Client: The binder covers a surface made mostly of helices and loops on PurS, a subunit of phosphoribosylformylglycinamidine synthase, from Desulfurellales.

The target is: MKYIVIVKPKKAILDPQGKAIKKVAENYLQSEIKDIRVGKYFEIEIEKEDDGLINKLAKNILSNDVIEDYEVRKA

The starting minibinder, 89 residues long, is: GRLKLFESDEDRAIAFIAAFSEAVDKFREALKRERDKEKQRAIYEELNRVVEDADDDVEEMLEAMLEFFKKHGMEEVVEAYESLIRILR

Structure prediction before any mutation:
Amino acid sequence: MKYIVIVKPKKAILDPQGKAIKKVAENYLQSEIKDIRVGKYFEIEIEKEDDGLINKLAKNILSNDVIEDYEVRKA
Amino acid sequence: GRLKLFESDEDRAIAFIAAFSEAVDKFREALKRERDKEKQRAIYEELNRVVEDADDDVEEMLEAMLEFFKKHGMEEVVEAYESLIRILR
Repeated sequence: MKYIVIVKPKKAILDPQGKAIKKVAENYLQSEIKDIRVGKYFEIEIEKEDDGLINKLAKNILSNDVIEDYEVRKA
Repeated sequence: GRLKLFESDEDRAIAFIAAFSEAVDKFREALKRERDKEKQRAIYEELNRVVEDADDDVEEMLEAMLEFFKKHGMEEVVEAYESLIRILR
């Protein structure tokens, strides 16, 4: 069974990494960009379907649940 | 020559973006070492204010963040952000 886990910063007003990348991209493109946000993408394959195992991994290890949100999808 | 590898803004931009991803991971690790989640949130909120106060200047933002990490004793994060600043210069 294949799972996709996406980890993104919580919807805070500021994302320093995204802010810095936006400025670099705007300079390179010579054009304004409205927003850039950076996240992590995981593809996880396990023998048997086990949603609880994937959610435990995503919550405790793949993300910091104080500052990040995660989403679990079945592929 | 060797210096030709860094003649374009593209190469520096790529290096900067990659190094920033690593620096963010160092901060996440350091923050997670604080077991008290309310203290974690307070630290993160203070960092957000530091970033917000640095007017749209990336180098100014990174320097302010570096001082913040020093204040909180996050030595591995300090080293990572010092490397980011060197790429800009």

Consultant: That surface mixes nonpolar side chains with charged and polar groups, and three binder helices reach it. All structures and outcomes here are computed predictions, not laboratory measurements. Each trial swaps binder residues in the parent, the best design so far, and is compared with it.

Client: What about phenylalanine 20 to aspartate and methionine 61 to alanine?

Consultant: The pair is expected to hurt. In the parent, Phe20 on helix 1 rests against target Gln17 and Ala20, and Met61 on helix 3 against target Pro16 and Lys19. Both swaps remove nonpolar bulk, which may explain why the variant has no reliable placement.

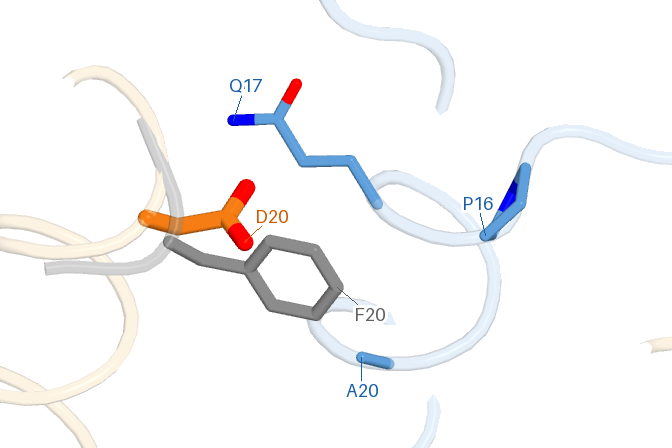
Phenylalanine 20 to aspartate, overlaid on the parent's pose near target Pro16, Gln17 and Ala20, with the old side chain gray, the new orange and target residues blue. In every panel, a dashed line is a polar contact in that particular model; only those that persist from model to model count as bonds in the text.

Client: And isoleucine 17 to phenylalanine, valine 51 to lysine and valine 58 to leucine?

Consultant: These are expected to hurt, leaving the binding mode uncertain. Binder Ile17 meets target Ile21, Val51 on helix 2 meets target Leu14 and Pro16, and Val58 meets target Ala20 and Lys23. Larger replacements may crowd these spots, and the lysine brings charge to a nonpolar patch.

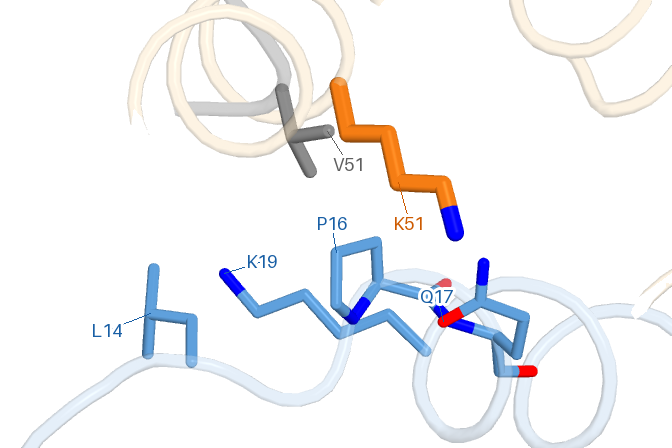
Valine 51 to lysine, with target Leu14, Pro16, Gln17 and Lys19.

Client: Aspartate 25 to tyrosine, lysine 32 to proline and glutamine 40 to lysine?

Consultant: Expect them to hurt. In the parent, Asp25 forms a salt bridge with target Lys40, Lys32 hydrogen-bonds to the backbone of target Asn60 and Ser63, and Gln40 bonds to target Asn64. No dependable pose remains. Tyrosine lacks the charge for that bridge, and proline could distort helix 1.

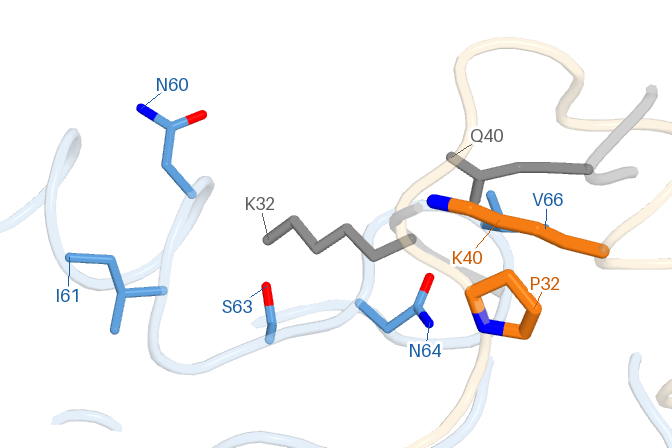
Lysine 32 to proline and glutamine 40 to lysine, with target Asn60, Ser63, Asn64 and Val66.

Client: Suppose aspartate 25 to tyrosine comes with glutamine 40 to asparagine and methionine 61 to leucine?

Consultant: That is also expected to hurt, with no trustworthy pose. The bridging aspartate is gone again, the shorter asparagine may not reach target Asn64, and branched leucine may fit less well by target Pro16. Any could be responsible.

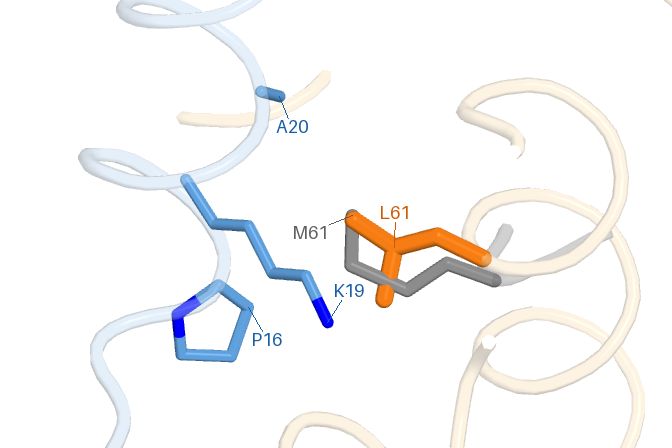
Methionine 61 to leucine, overlaid on the parent's pose near target Pro16, Lys19 and Ala20.

Client: How about phenylalanine 20 to tyrosine, valine 24 to aspartate and arginine 41 to leucine?

Consultant: This set is expected to help, and it becomes the parent. Tyr20 still lies on target Gln17 and Ala20, Asp24 on target Gln17, and Leu41, on helix 2, on target Val66, a natural partner for leucine. Binder Asn48 gains contact with target Leu14, though binder Ser21 loses its hydrogen bond to target Gln17. Binder Arg28 no longer sits close to target Lys40, which may ease repulsion between positive charges.

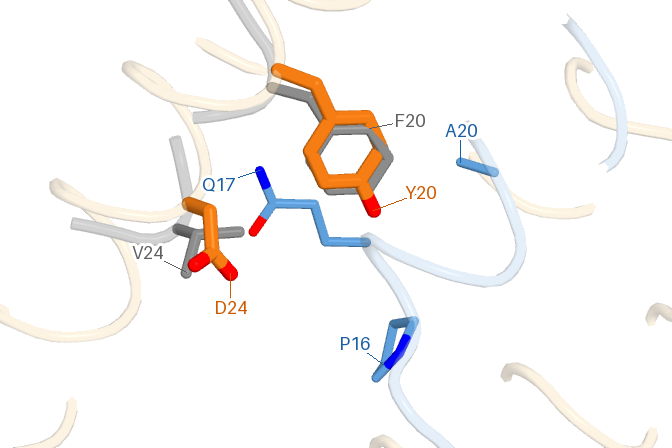
Phenylalanine 20 to tyrosine and valine 24 to aspartate, with target Pro16, Gln17 and Ala20.

Client: From there, lysine 32 to glutamine and glutamine 40 to glutamate?

Consultant: Both together are expected to hurt. Gln32 only grazes the target, losing lysine's bonds to the Asn60 and Ser63 backbone. Glu40 stays against target Val66 but loses the bond to target Asn64. This stretch of the target seems to want hydrogen-bond donors, and glutamate's side chain offers none.

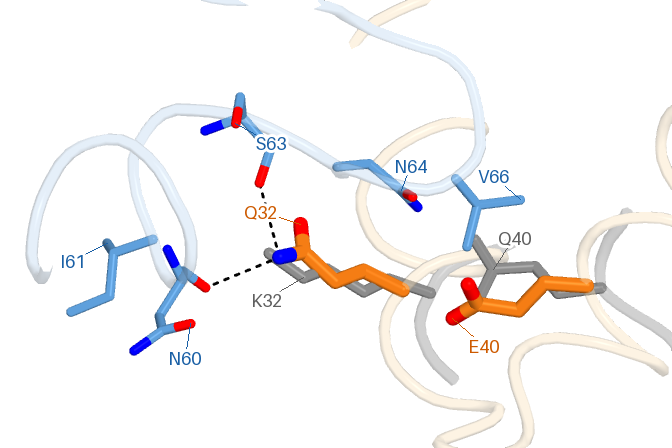
Lysine 32 to glutamine and glutamine 40 to glutamate, with target Asn60, Ser63, Asn64 and Val66.

Client: Leucine 31 to glutamine, with leucine 41 to phenylalanine?

Consultant: They are expected to hurt. Leu31 on helix 1 brushes target Asn64 and Ile67, whereas glutamine makes no lasting contact. Phe41 meets target Val66 as leucine does, so the ring finds no new partner. Binder Arg28 is also near target Lys40 again, possibly adding repulsion.

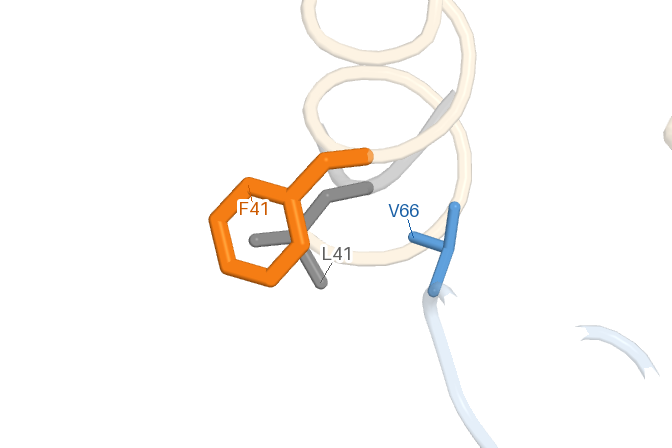
Leucine 41 to phenylalanine, with target Val66.

Client: Phenylalanine 16 to arginine, arginine 28 to phenylalanine and glutamate 52 to tyrosine?

Consultant: These are expected to hurt badly, and the binder has no convincing placement. The parent's Phe16 covers target Ala20 and Val24, Arg28 bridges to target Glu68, and Glu52 leans on target Leu14. Putting charge on a nonpolar patch while removing it from a salt bridge plausibly spoils both sites.

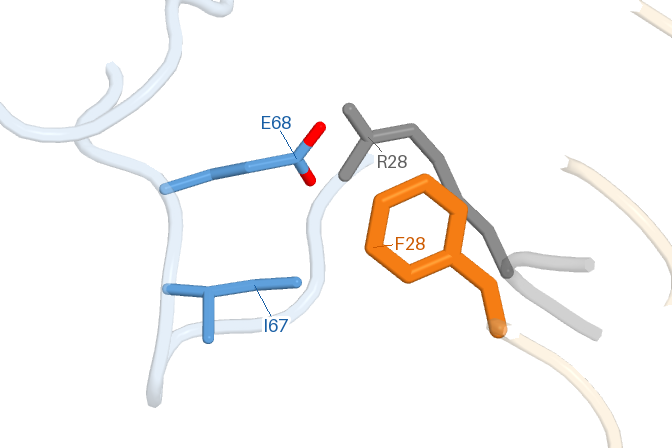
Arginine 28 to phenylalanine, with target Ile67 and Glu68.

Client: What happens with leucine 31 to valine and glutamate 52 to isoleucine?

Consultant: The combination is expected to hurt. Ile52 on helix 2 keeps the contact with target Leu14, but the shorter Val31 loses steady touch with the target. Binder Lys32 loses both backbone bonds, Asp24 leaves target Gln17, and Arg28 approaches target Lys40. Perhaps Leu31 helps position helix 1 despite its light contact.

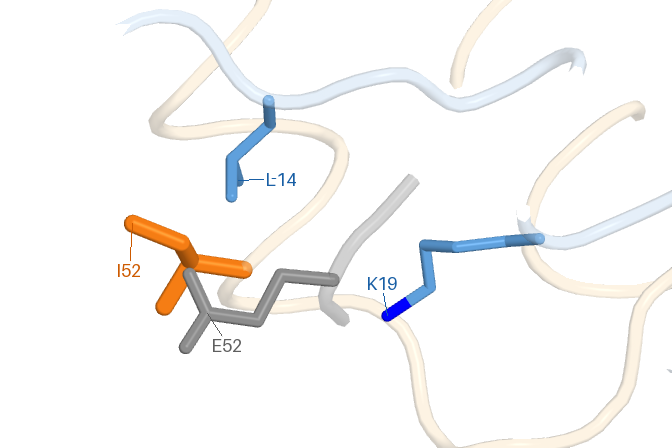
Glutamate 52 to isoleucine, with target Leu14 and Lys19.

Client: Glutamate 10 to leucine, leucine 31 to lysine and asparagine 48 to leucine?

Consultant: Expect this set to hurt, with no settled pose. The parent's Glu10 rests on target Tyr28 and its Asn48 on target Leu14. Leucine could suit either partner, so those contacts offer little explanation. Losing Leu31 beside target Ile67 is again a suspect.

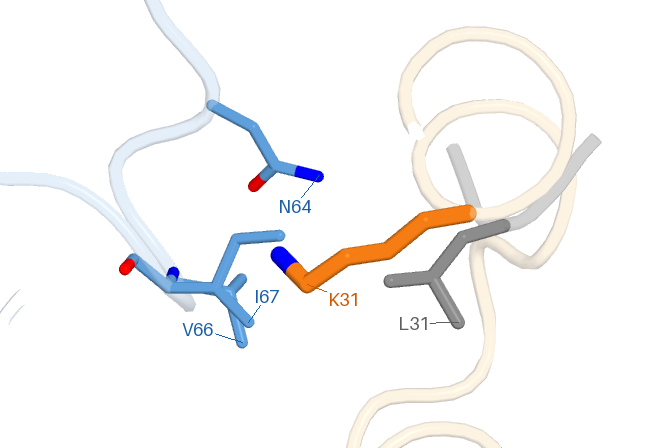
Leucine 31 to lysine, overlaid on the parent's pose near target Asn64, Val66 and Ile67.

Client: Asparagine 48 to serine and methionine 61 to glutamine?

Consultant: This pair is expected to help greatly, and it is the new parent. Ser48 keeps the contact with target Leu14. Where Met61 simply lies against target Lys19 and Ala20, Gln61 retains Lys19 and hydrogen-bonds to the target's Pro16 backbone and Lys23. Its amide can both donate and accept, which likely matters, although serine's share cannot be separated.

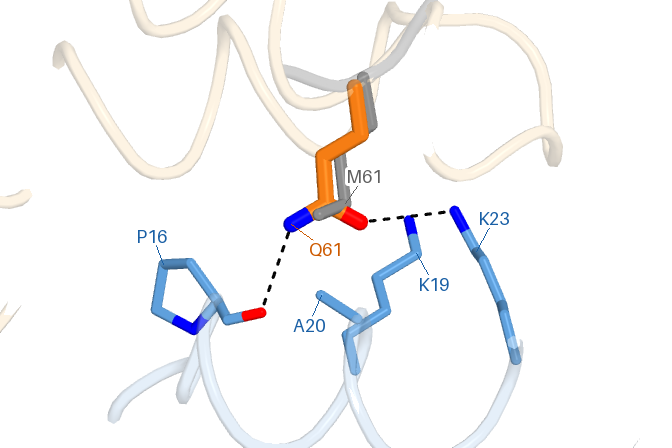
Methionine 61 to glutamine, with target Pro16, Lys19, Ala20 and Lys23.

Client: Then phenylalanine 16 to methionine and methionine 65 to isoleucine?

Consultant: They are expected to hurt a great deal. Met16 keeps target Val24 but loses Ala20, and Ile65 on helix 3 gives up methionine's contact with target Pro16. Binder Leu47 picks up that proline, but Val51 leaves it, Tyr20 leaves target Gln17, and the Asp25 salt bridge breaks. Side-chain shape seems to matter here as well as nonpolar character.

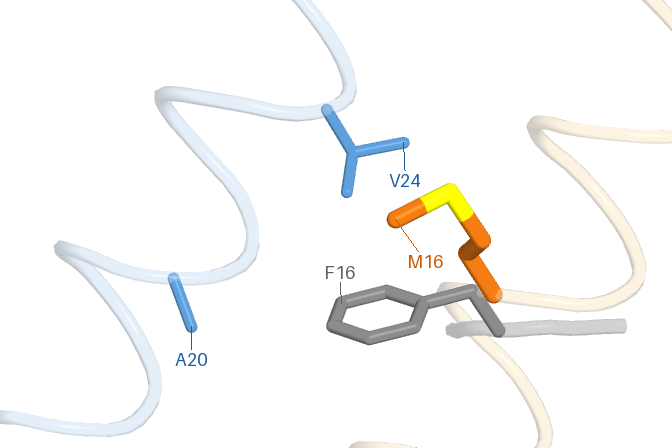
Phenylalanine 16 to methionine, with target Ala20 and Val24.

Client: Aspartate 24 to serine, leucine 41 to arginine and glutamine 61 to tryptophan?

Consultant: The three are expected to hurt severely. Ser24 adds a hydrogen bond to target Gln17, and Arg41 still meets target Val66. Trp61 spreads over target Lys19, Ala20 and Lys23 but loses both of glutamine's hydrogen bonds. That loss is the likeliest cause, suggesting that bulk cannot replace them.

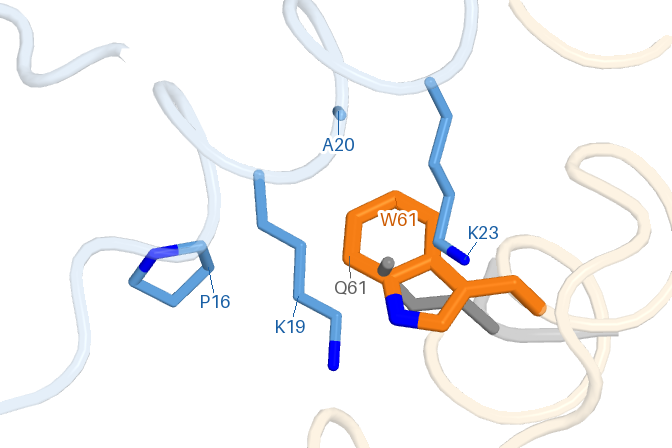
Glutamine 61 to tryptophan, with target Pro16, Lys19, Ala20 and Lys23.

Client: Phenylalanine 16 to histidine, aspartate 24 to lysine and tyrosine 44 to lysine?

Consultant: Expect them to hurt heavily, with no credible pose. The parent's Tyr44 on helix 2 nestles against target Ile13 and Ile67 and bonds to the target's Leu14 backbone, a double role that lysine is unlikely to fill. Histidine also makes position 16 more polar, and Lys24 reverses a charge beside target Gln17.

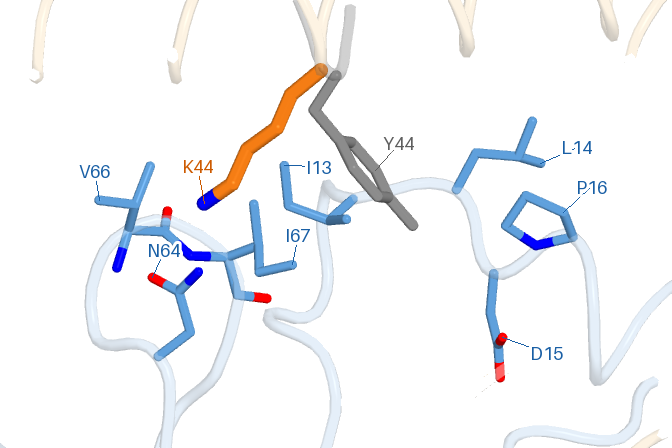
Tyrosine 44 to lysine, overlaid on the parent's pose near target Ile13, Leu14 and Ile67.

Client: Lysine 4 to glycine, tyrosine 20 to leucine and serine 48 to glutamate?

Consultant: These are expected to help, and all carry forward. Position 4, in a loop, has no steady target contact either way. Leu20 adds target Ile21 to Gln17 and Ala20, while the longer Glu48 keeps serine's contact with target Leu14 and bonds to its backbone. Binder Leu47, Glu52 and Gln61 gain packing, though Phe16 leaves target Ala20. A closer overall fit may explain the gain.

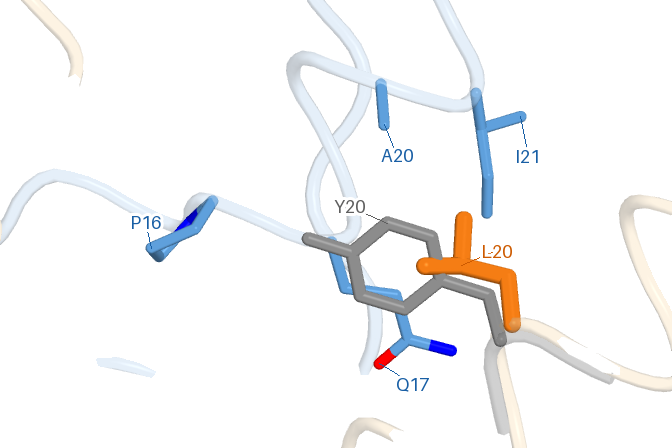
Tyrosine 20 to leucine, with target Pro16, Gln17, Ala20 and Ile21.

Client: Glutamate 10 to aspartate, leucine 47 to phenylalanine and valine 58 to glutamine?

Consultant: Together they are expected to hurt. Asp10 still touches target Tyr28, and Phe47 adds target Leu14 to Pro16. Gln58 bonds to the target's Ala20 backbone but loses valine's packing on Ala20 and Val24. Binder Ile17, Val51 and Glu52 lose contacts too, and binder Lys37 nears target Lys59, a like charge. The new bond apparently cannot offset all this.

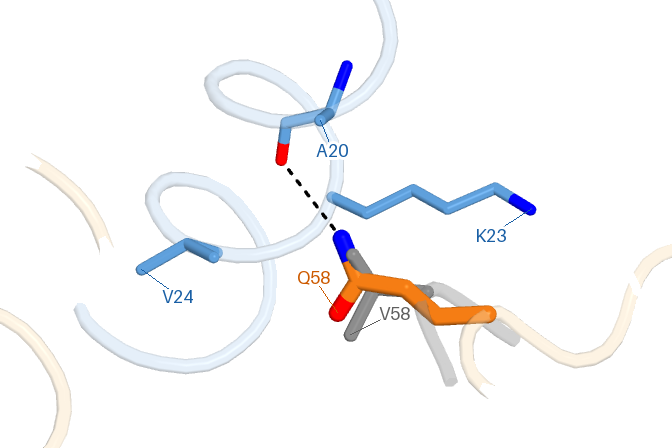
Valine 58 to glutamine, with target Ala20, Lys23 and Val24.

Client: Leucine 31 to phenylalanine, glutamine 40 to lysine and valine 51 to threonine?

Consultant: This set is expected to hurt sharply, leaving the pose unresolved. Threonine puts a hydroxyl where valine meets target Leu14, Pro16 and Lys19. Phenylalanine may crowd the space by target Ile67, and lysine may not reproduce glutamine's bond to target Asn64. The blame cannot be divided.

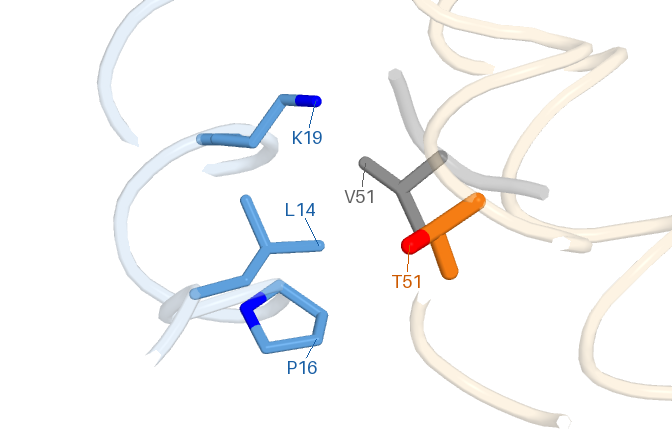
Valine 51 to threonine, with target Leu14, Pro16 and Lys19.

Client: Leucine 20 to tyrosine and aspartate 55 to glycine?

Consultant: They are expected to make little difference, so the parent stays. Tyr20 loses target Ile21, and the backbone bond from loop position 55 moves from target Lys23 to Lys19. Binder Phe16 regains target Ala20 and Asp56 bridges to target Lys19, while binder Leu47, Val58 and Gln61 lose some packing. Gains and losses seem to balance.

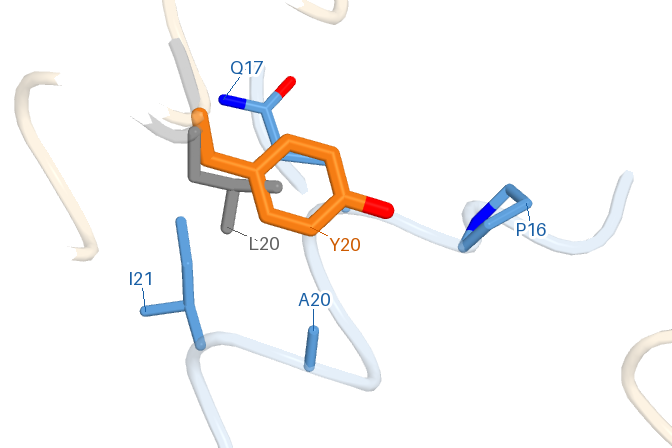
Leucine 20 to tyrosine, with target Pro16, Gln17, Ala20 and Ile21.

Client: Which design comes out best overall?

Consultant: The one that differs from the start by Gly4, Leu20, Asp24, Leu41, Glu48 and Gln61. It is predicted to be far better, with a confidently modelled interface.

Its sequence is: GRLGLFESDEDRAIAFIAALSEADDKFREALKRERDKEKQLAIYEELERVVEDADDDVEEQLEAMLEFFKKHGMEEVVEAYESLIRILR

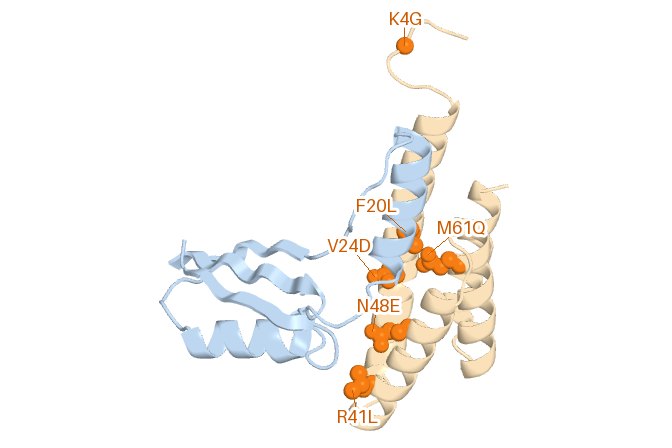
The whole final complex, with the target pale blue, the binder pale orange and side chains that differ from the start as orange spheres.

Client: So what does this target want from a binder?

Consultant: The predictions favor nonpolar coverage of target Leu14, Pro16, Ala20, Ile21 and Val24, supplied by binder Phe16, Ile17, Leu47, Val51, Val58 and Met65, with leucine or tyrosine at 20. Binder Tyr44, Leu41 and, more lightly, Leu31 meet the patch around target Ile13, Val66 and Ile67.

They also favor well-placed polar groups: binder Gln61 for the target's Pro16 backbone and Lys23, Glu48 by the target's Leu14 backbone, and Lys32 and Gln40 for target Asn60, Ser63 and Asn64. Binder Asp25 pairs with target Lys40, Arg28 with target Asp15 and Glu68, and Lys37 with target Asp65.

They argue against polar or charged side chains on the nonpolar patches, trading hydrogen bonds for bulk, and bringing like charges together. Because the swaps come in groups, each single-position preference remains an inference.